# A Nanobody Against an Archaeal Cyclophilin TM1367-like Domain

The target is a cyclophilin TM1367-like domain-containing protein from Archaea, and the binder is a nanobody.

Target sequence: MSGIRIRTRNGEYRAELDGSDISNAIWLSLPFRTAINMMGGQIYFEMPIDHADPKEMVTKLNVGDIAYWPKVGALCFFYGPTPLSGDDRLPVSRYPVTKIGRMIDDCSSMEDAGDRQHITIEQAF

Starting nanobody: QVQLVESGGGLVQAGGSLRLSCAASGIIFSDYSMAWYRQDPGKQRALVARILTTGGTTYDDSVKGRFTISRDNAKNTVHLQMNSLKPEDTAVYYCNAINIRLEEDYWGQGTQVTVSS

The two are predicted to dock like this:
Amino acid sequence: MSGIRIRTRNGEYRAELDGSDISNAIWLSLPFRTAINMMGGQIYFEMPIDHADPKEMVTKLNVGDIAYWPKVGALCFFYGPTPLSGDDRLPVSRYPVTKIGRMIDDCSSMEDAGDRQHITIEQAF
Amino acid sequence: QVQLVESGGGLVQAGGSLRLSCAASGIIFSDYSMAWYRQDPGKQRALVARILTTGGTTYDDSVKGRFTISRDNAKNTVHLQMNSLKPEDTAVYYCNAINIRLEEDYWGQGTQVTVSS
């Protein structure tokens, strides 16, 4: 439902959020700029929002998934295999997360976003 | 060595207030998300409140509006202001610190809160 634009040092990516309570809280907090953490095919960072606890949590995801990690209040972008991925090379989160959206554009170049570099997330209309 | 030391627990009558404190040492405090958990006998620890490195907060529904978590990065402390206490709030309360990059968390020894009728 709600579109966002993700900008890294090396690229720009469109995504859609699913309209959940968490995704709506994120969308209303944009624009947002912060430093990123990277671990395998995952970008993650704290995103301070008010939210209700999610009902559905997963550890296995698809490339392009956007998820929220409620234990530490982090937003996650999964652009490739992570350290726990198996032979299917799908991303696996070490922690339970709730899926809140997907990147529309090819996100493979996110591997060059640069650990500790900045990300900017904006509303897209 | 990392230490988290809780204080401020005790016995209080229903409707009363307590302020829990947790003093941290051995970490760069501003890099850690801090939380209070409670543990009932025979159960796993449950999140009560969390405060992120950036100041954002999350509360369990049962304490929303009654408890307030806060942090003082200059003093390396996190606090839980517990108002309108109920007998159901009786538990051991634990301070927790986690750094999302290290994927390690630390725990205090716990402080008993007892709310009498």

All binding effects described here are computational predictions, as are the structures; none of them was measured in a laboratory. Residues are numbered sequentially along each chain, not by an antibody scheme.

## The CDR3 loop and its neighbour

The first mutant carried two substitutions in the starting nanobody, T54N in CDR2 and D105S in CDR3. The modelled interaction got weaker, so the starting design remained the incumbent. Neither position had a dependable placement against the target, before or after the change. The contacts therefore cannot explain the loss, and because the substitutions came together, neither can be blamed alone. What did change is the chemistry on offer: D105 carried a negative charge, and serine has none.

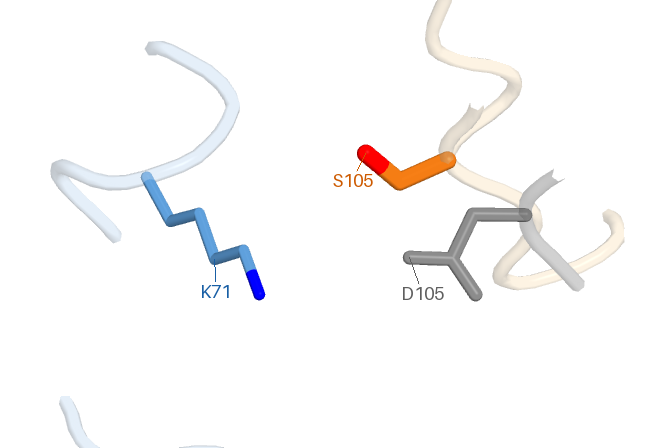
D105S in the nanobody, with the old side chain in gray, the new one in orange and target residue K71 in blue. These views use one predicted model apiece and draw its polar contacts as dashes; the text goes by what most predictions agree on, which may be fewer bonds.

The next mutant was E103F, also in CDR3. The modelled interaction got stronger, and E103F became the incumbent. The original glutamate had no reliable position on the target. The phenylalanine was placed against target residues M39, W69, R94 and Y95. A plausible reason is that a large aromatic side chain suits a surface that includes M39, W69 and Y95 better than a charged one does.

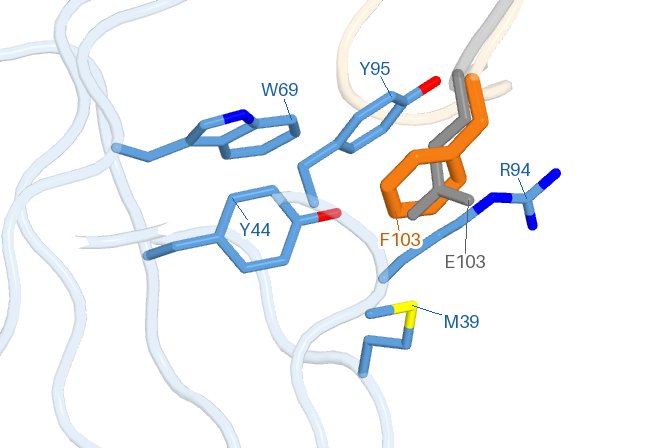
E103F in the nanobody, shown with target residues M39, Y44, W69, R94 and Y95.

I98G, earlier in CDR3, was tried on that incumbent. The modelled interaction got much weaker, and the incumbent stayed in place. In it, the binder's I98 rested against V72 of the target. Glycine has no side chain to replace that hydrophobic contact, which probably contributed to the loss, and the model no longer placed this position dependably.

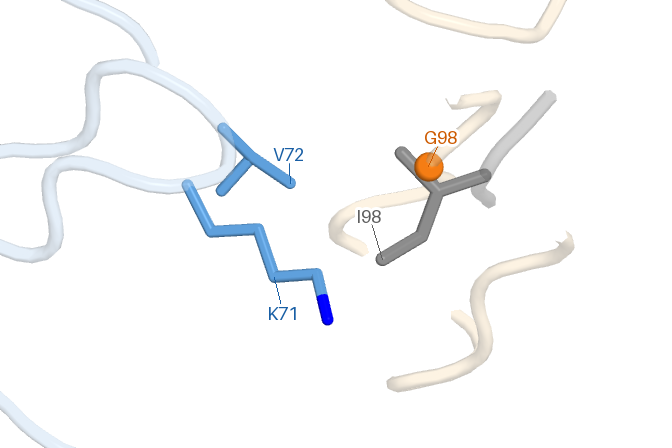
I98G in the nanobody, shown with target residues K71 and V72.

## The edge of CDR2 and the arginine of CDR3

T58K changed a CDR2 residue. The modelled interaction held about level, and the incumbent was kept. T58 had touched P48 and I49 on the target, whereas K58 lay against H51 instead. One small set of contacts was exchanged for another, which may be why little changed overall.

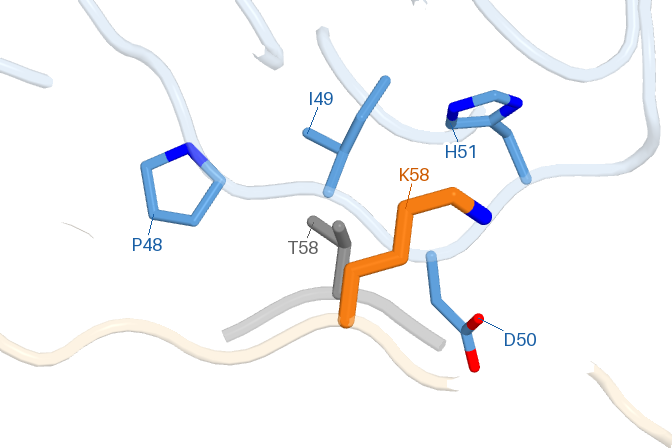
T58K in the nanobody, shown with target residues P48, I49, D50 and H51.

R101H turned to the middle of CDR3. The modelled interaction got weaker, and the incumbent stood. R101 had been busy: it hydrogen-bonded to N37 of the target, lay against the same residue, and formed a salt bridge with D115, despite sitting near the like-charged R116. Histidine is shorter and usually carries much less positive charge, so it was probably a poor substitute in the pairing with D115. The model gave H101 no dependable position.

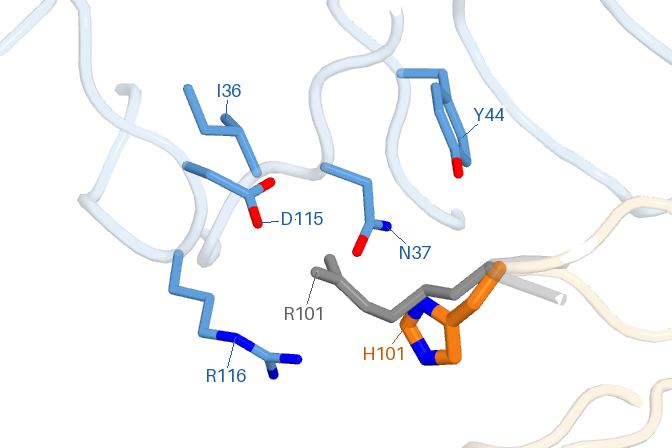
R101H in the nanobody, shown with target residues I36, N37, Y44, D115 and R116.

G56P returned to CDR2. The modelled interaction was essentially unchanged, and the incumbent was retained. G56 had only grazed P48 of the target, and the proline made fuller contact with it. Elsewhere, the backbone hydrogen bond from the binder's T53 to the target's E46 disappeared. The added contact and the lost bond may have roughly cancelled.

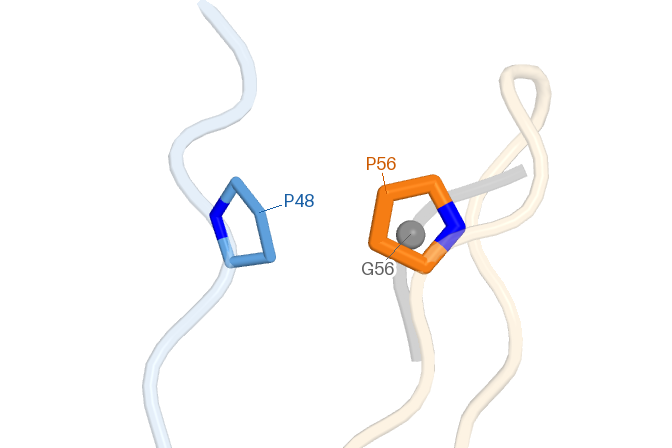
G56P in the nanobody, shown with target residue P48.

Y59D was tested nearby in CDR2. The modelled interaction again stayed about the same, leaving the incumbent as it was. Y59 had made only slight contact with D50 of the target, and D59 made no lasting contact at all. There was little for this side chain to lose, which fits the flat result.

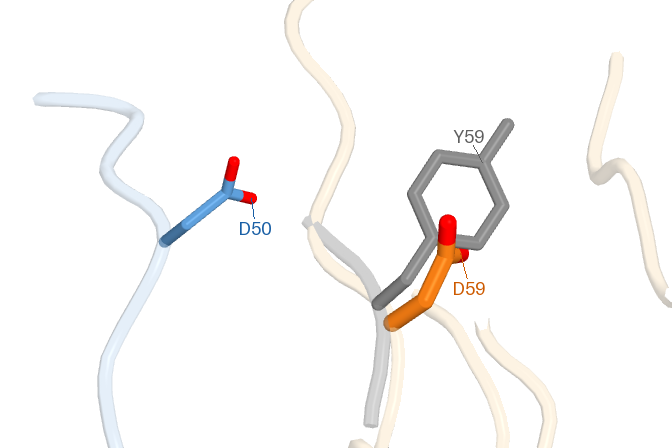
Y59D in the nanobody, shown with target residue D50.

## Across both loops

One mutant joined R50Q in CDR2 with F103I in CDR3. The modelled interaction was about as strong as before, and the incumbent continued. The side chain of R50 had hydrogen-bonded to the backbone of K71 while lying against K71 and V72. Q50 kept a bond to that backbone and added one to the backbone of P70, but lost the packing. I103 kept M39, R94 and Y95 but gave up W69, as might be expected of a smaller, non-aromatic side chain.

Other contacts shifted too. The binder's L52 reached G73 and its T54 hydrogen-bonded to E46, while T58 lost I49 and I100 lost W69. With two substitutions made at once, their separate effects could have been hidden in the level result.

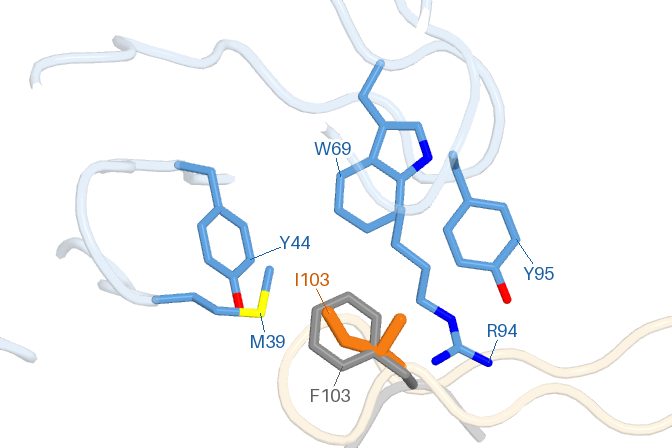
F103I in the nanobody, shown with target residues M39, Y44, W69, R94 and Y95.

The following mutant paired G56R in CDR2 with R101K in CDR3. The modelled interaction got weaker, and the incumbent was unchanged. G56 had barely met P48, and R56 had no dependable placement. K101 also lacked one, where R101 had joined N37 and D115. The lost CDR3 contacts offer a likely reason, although this pair alone cannot divide the effect between its members.

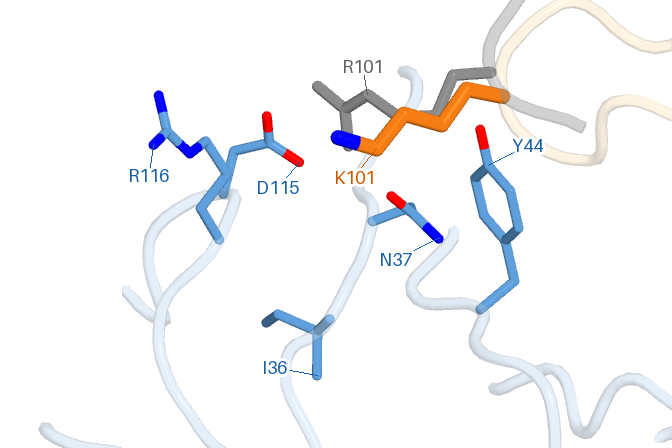
R101K from the paired mutant, shown with target residues I36, N37, Y44, D115 and R116.

R101K was then made alone. The modelled interaction got weaker here as well, and the incumbent remained. This showed that the lysine substitution was sufficient to cause a predicted loss without G56R. Lysine keeps the positive charge but not arginine's larger, multi-nitrogen head group. Charge by itself therefore seems not to have been enough to hold the N37 and D115 contacts.

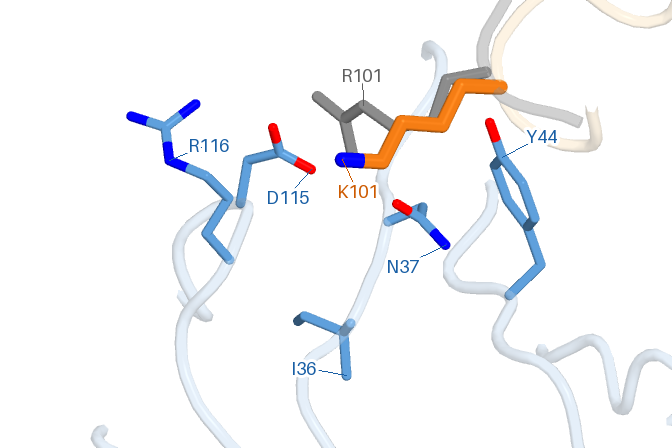
R101K as a single substitution, shown with target residues I36, N37, Y44, D115 and R116.

## The centre of CDR2

L52F replaced one hydrophobic CDR2 side chain with another. The modelled interaction got much stronger, and the incumbent now carried both E103F and L52F. L52 had lain against E46 and P48 of the target; F52 kept both and added G73. The larger aromatic ring probably covered more of this surface. R50 lost its packing on V72, and the binder's D60 no longer sat close to the like-charged D53 of the target.

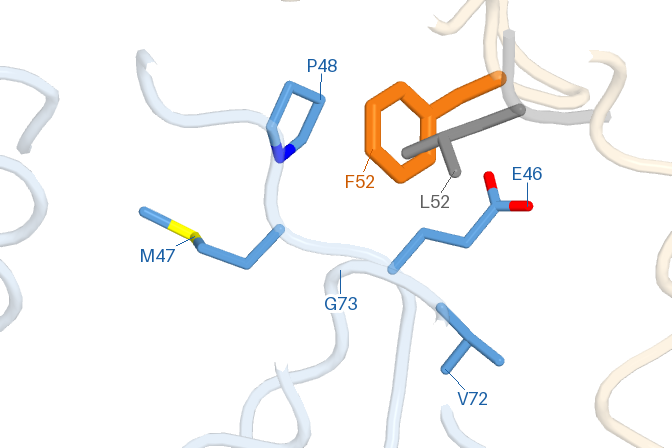
L52F in the nanobody, shown with target residues E46, M47, P48, V72 and G73.

T53S altered the neighbouring position. The modelled interaction got weaker, and the incumbent kept its threonine. T53 had held E46 of the target through a backbone hydrogen bond, a side-chain hydrogen bond and packing. S53 retained only the side-chain bond. Serine lacks threonine's methyl group, which may explain the lost packing.

Further away, the binder's S33 gained a hydrogen bond to E46 and F103 met Y44, but the backbone of I100 lost its bond to Y44. The new contacts evidently did not make up for the losses in the prediction.

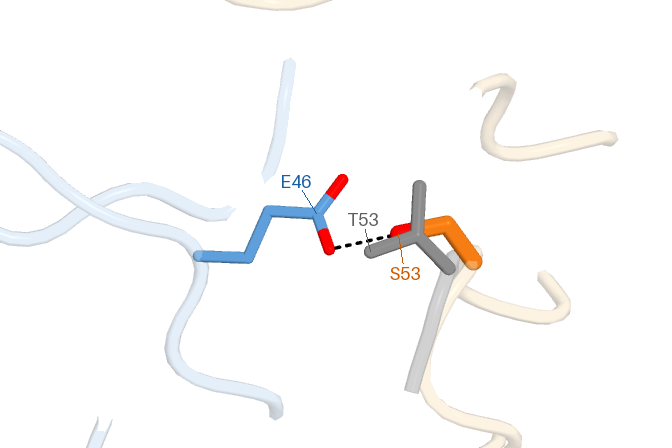
T53S in the nanobody, shown with target residue E46.

## Both loops around K71, V72 and G73

I98P put proline in CDR3. The modelled interaction got much weaker, and the incumbent was kept. I98 had touched K71 and V72 of the target; P98 kept V72 alone, while R50 regained contact with V72. These modest changes do not fully account for so large a loss. Proline's restricted backbone may have suited the loop poorly, but the contacts do not prove it.

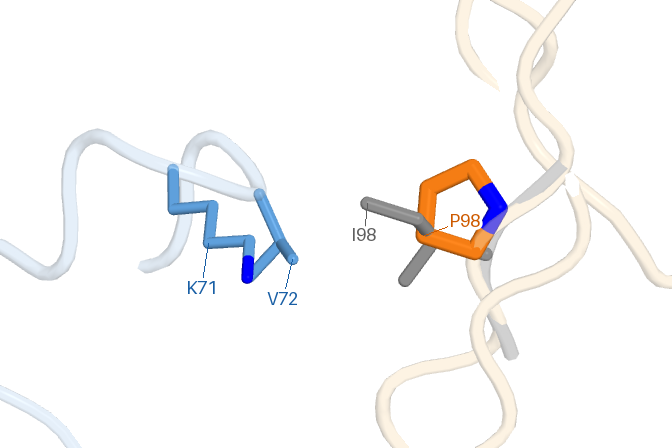
I98P in the nanobody, shown with target residues K71 and V72.

The next mutant combined F52L in CDR2 with D105E in CDR3. The modelled interaction got much weaker, and the incumbent was left intact. L52 kept E46 and P48 but lost G73, the reverse of what L52F had brought. E105 preserved the salt bridge that D105 had made with K71 of the target. R50 gained a side-chain hydrogen bond to the backbone of P70 and packing on K71 and V72, while I100 lost F45. The smaller side chain at 52 is a likely contributor, though the pair does not isolate it.

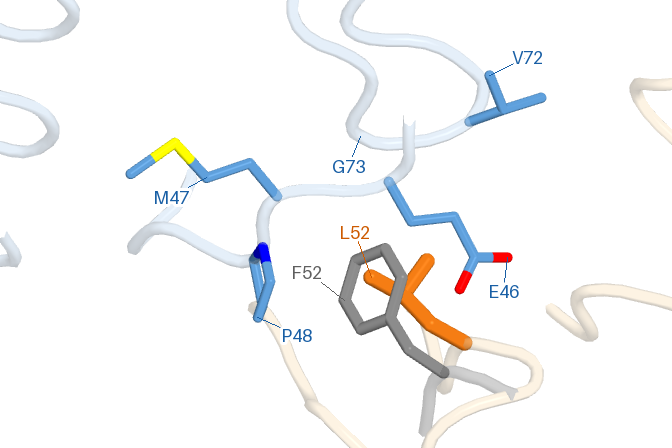
F52L in the nanobody, shown with target residues E46, M47, P48, V72 and G73.

I98F and D105E were then made together in CDR3. The modelled interaction got stronger, and both substitutions joined E103F and L52F in the incumbent. I98 had rested on K71 and V72; F98 lay against W69 and V72. E105 again kept the salt bridge with K71.

R50 gained contact with V72 and F103 with Y44, while I100 lost F45 and V72. An aromatic side chain beside W69 offers a reasonable explanation, but the gain belongs to the pair, since neither substitution was tested alone.

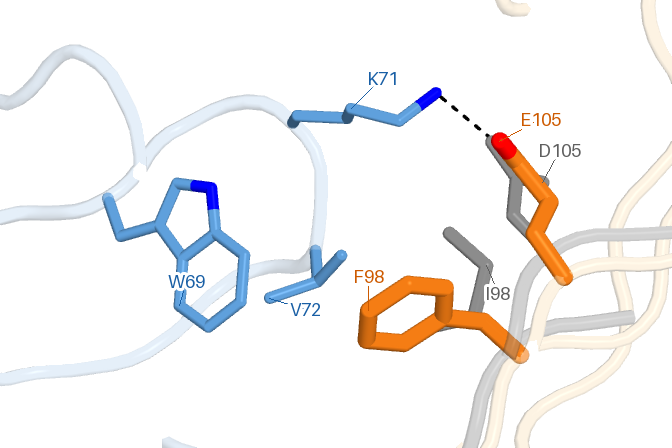
I98F and D105E in the nanobody, shown with target residues W69, K71 and V72.

F98P and I100N formed another CDR3 pair. The modelled interaction got much weaker, and the incumbent persisted. F98 had covered W69 and V72, while I100 had packed on Y44 and W69 and hydrogen-bonded to Y44 through its backbone. Neither replacement was placed dependably. Exchanging two hydrophobic side chains for a smaller ring and a polar amide probably weakened the packing, but the shares of the loss remain unknown.

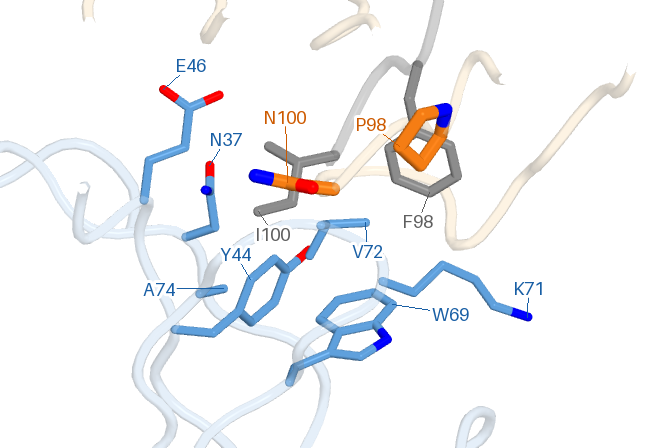
F98P and I100N in the nanobody, shown with target residues N37, Y44, E46, W69, K71, V72 and A74.

## The strand around Y44 and E46

I100L exchanged one CDR3 hydrophobic residue for another of similar size. The modelled interaction barely moved, and the incumbent kept its isoleucine. L100 touched Y44, F45, E46, W69 and A74 of the target, a wider set than I100 had, but the backbone hydrogen bond to Y44 was lost. The broader packing may have offset that missing bond.

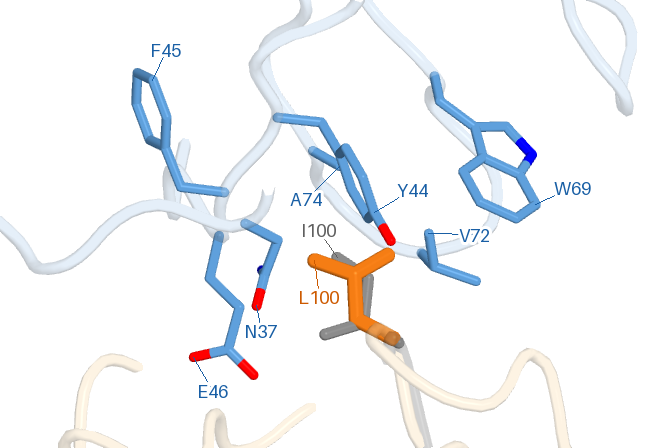
I100L in the nanobody, shown with target residues N37, Y44, F45, E46, W69, V72 and A74.

T53N revisited CDR2. The modelled interaction got much weaker, and the incumbent was retained. T53 had both hydrogen bonds and packing on E46; N53 made only faint contact with it. The binder's S33 gained a hydrogen bond to E46 and I100 reached V72, yet the prediction still fell sharply. Asparagine's polar amide apparently did not replace threonine's combination of hydroxyl and methyl groups.

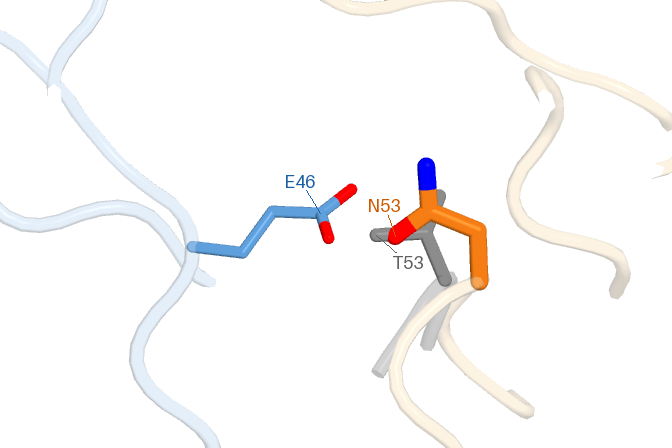
T53N in the nanobody, shown with target residue E46.

## The complete interface

The overall best was the incumbent carrying L52F, I98F, E103F and D105E. Its modelled interaction was much stronger than that of the starting nanobody, and its predicted placement was dependable.

Final nanobody: QVQLVESGGGLVQAGGSLRLSCAASGIIFSDYSMAWYRQDPGKQRALVARIFTTGGTTYDDSVKGRFTISRDNAKNTVHLQMNSLKPEDTAVYYCNAFNIRLFEEYWGQGTQVTVSS

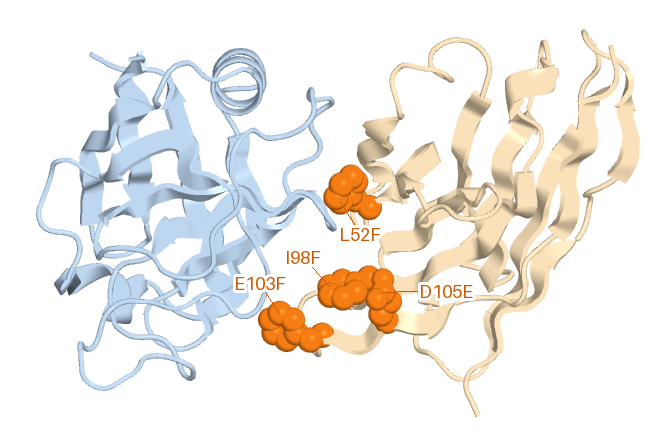
The whole final complex, with the target in pale blue, the binder in pale orange and the side chains that differ from the start as orange spheres.

## What this target wants from a binder

The predictions favor hydrophobic side chains in CDR3, aromatic ones where they fit. Phenylalanine at 103 outdid glutamate, and it lies against M39, Y44, W69, R94 and Y95 of the target in the final model. Isoleucine there, tested only alongside R50Q, left the result level, so an aromatic may not be essential. Position 98 favors a bulky hydrophobic residue near V72: glycine did badly, as did proline, alone or paired. Phenylalanine did well, but only together with D105E. At 100, isoleucine and leucine were about equal, while asparagine was seen only in a losing pair.

In CDR2, phenylalanine at 52 is favored over leucine for covering E46, P48 and G73. Threonine at 53 suits E46, and the close substitutes serine and asparagine both weakened the prediction.

Charge matters in particular places. Arginine at 101 is favored for N37 and D115; neither histidine nor lysine replaced it. An acidic residue at 105 can pair with K71, and both aspartate and glutamate kept that bridge. The loss with serine there came alongside T54N, so its cause is uncertain. The final model also shows K64 bridging to D50, though that position was never varied.

The edge of CDR2 looks more forgiving. T58K, G56P and Y59D changed little, and R50Q was tolerated alongside F103I. The predictions advise against removing side-chain bulk at 98, shrinking the aromatic at 52, or disturbing T53 and R101.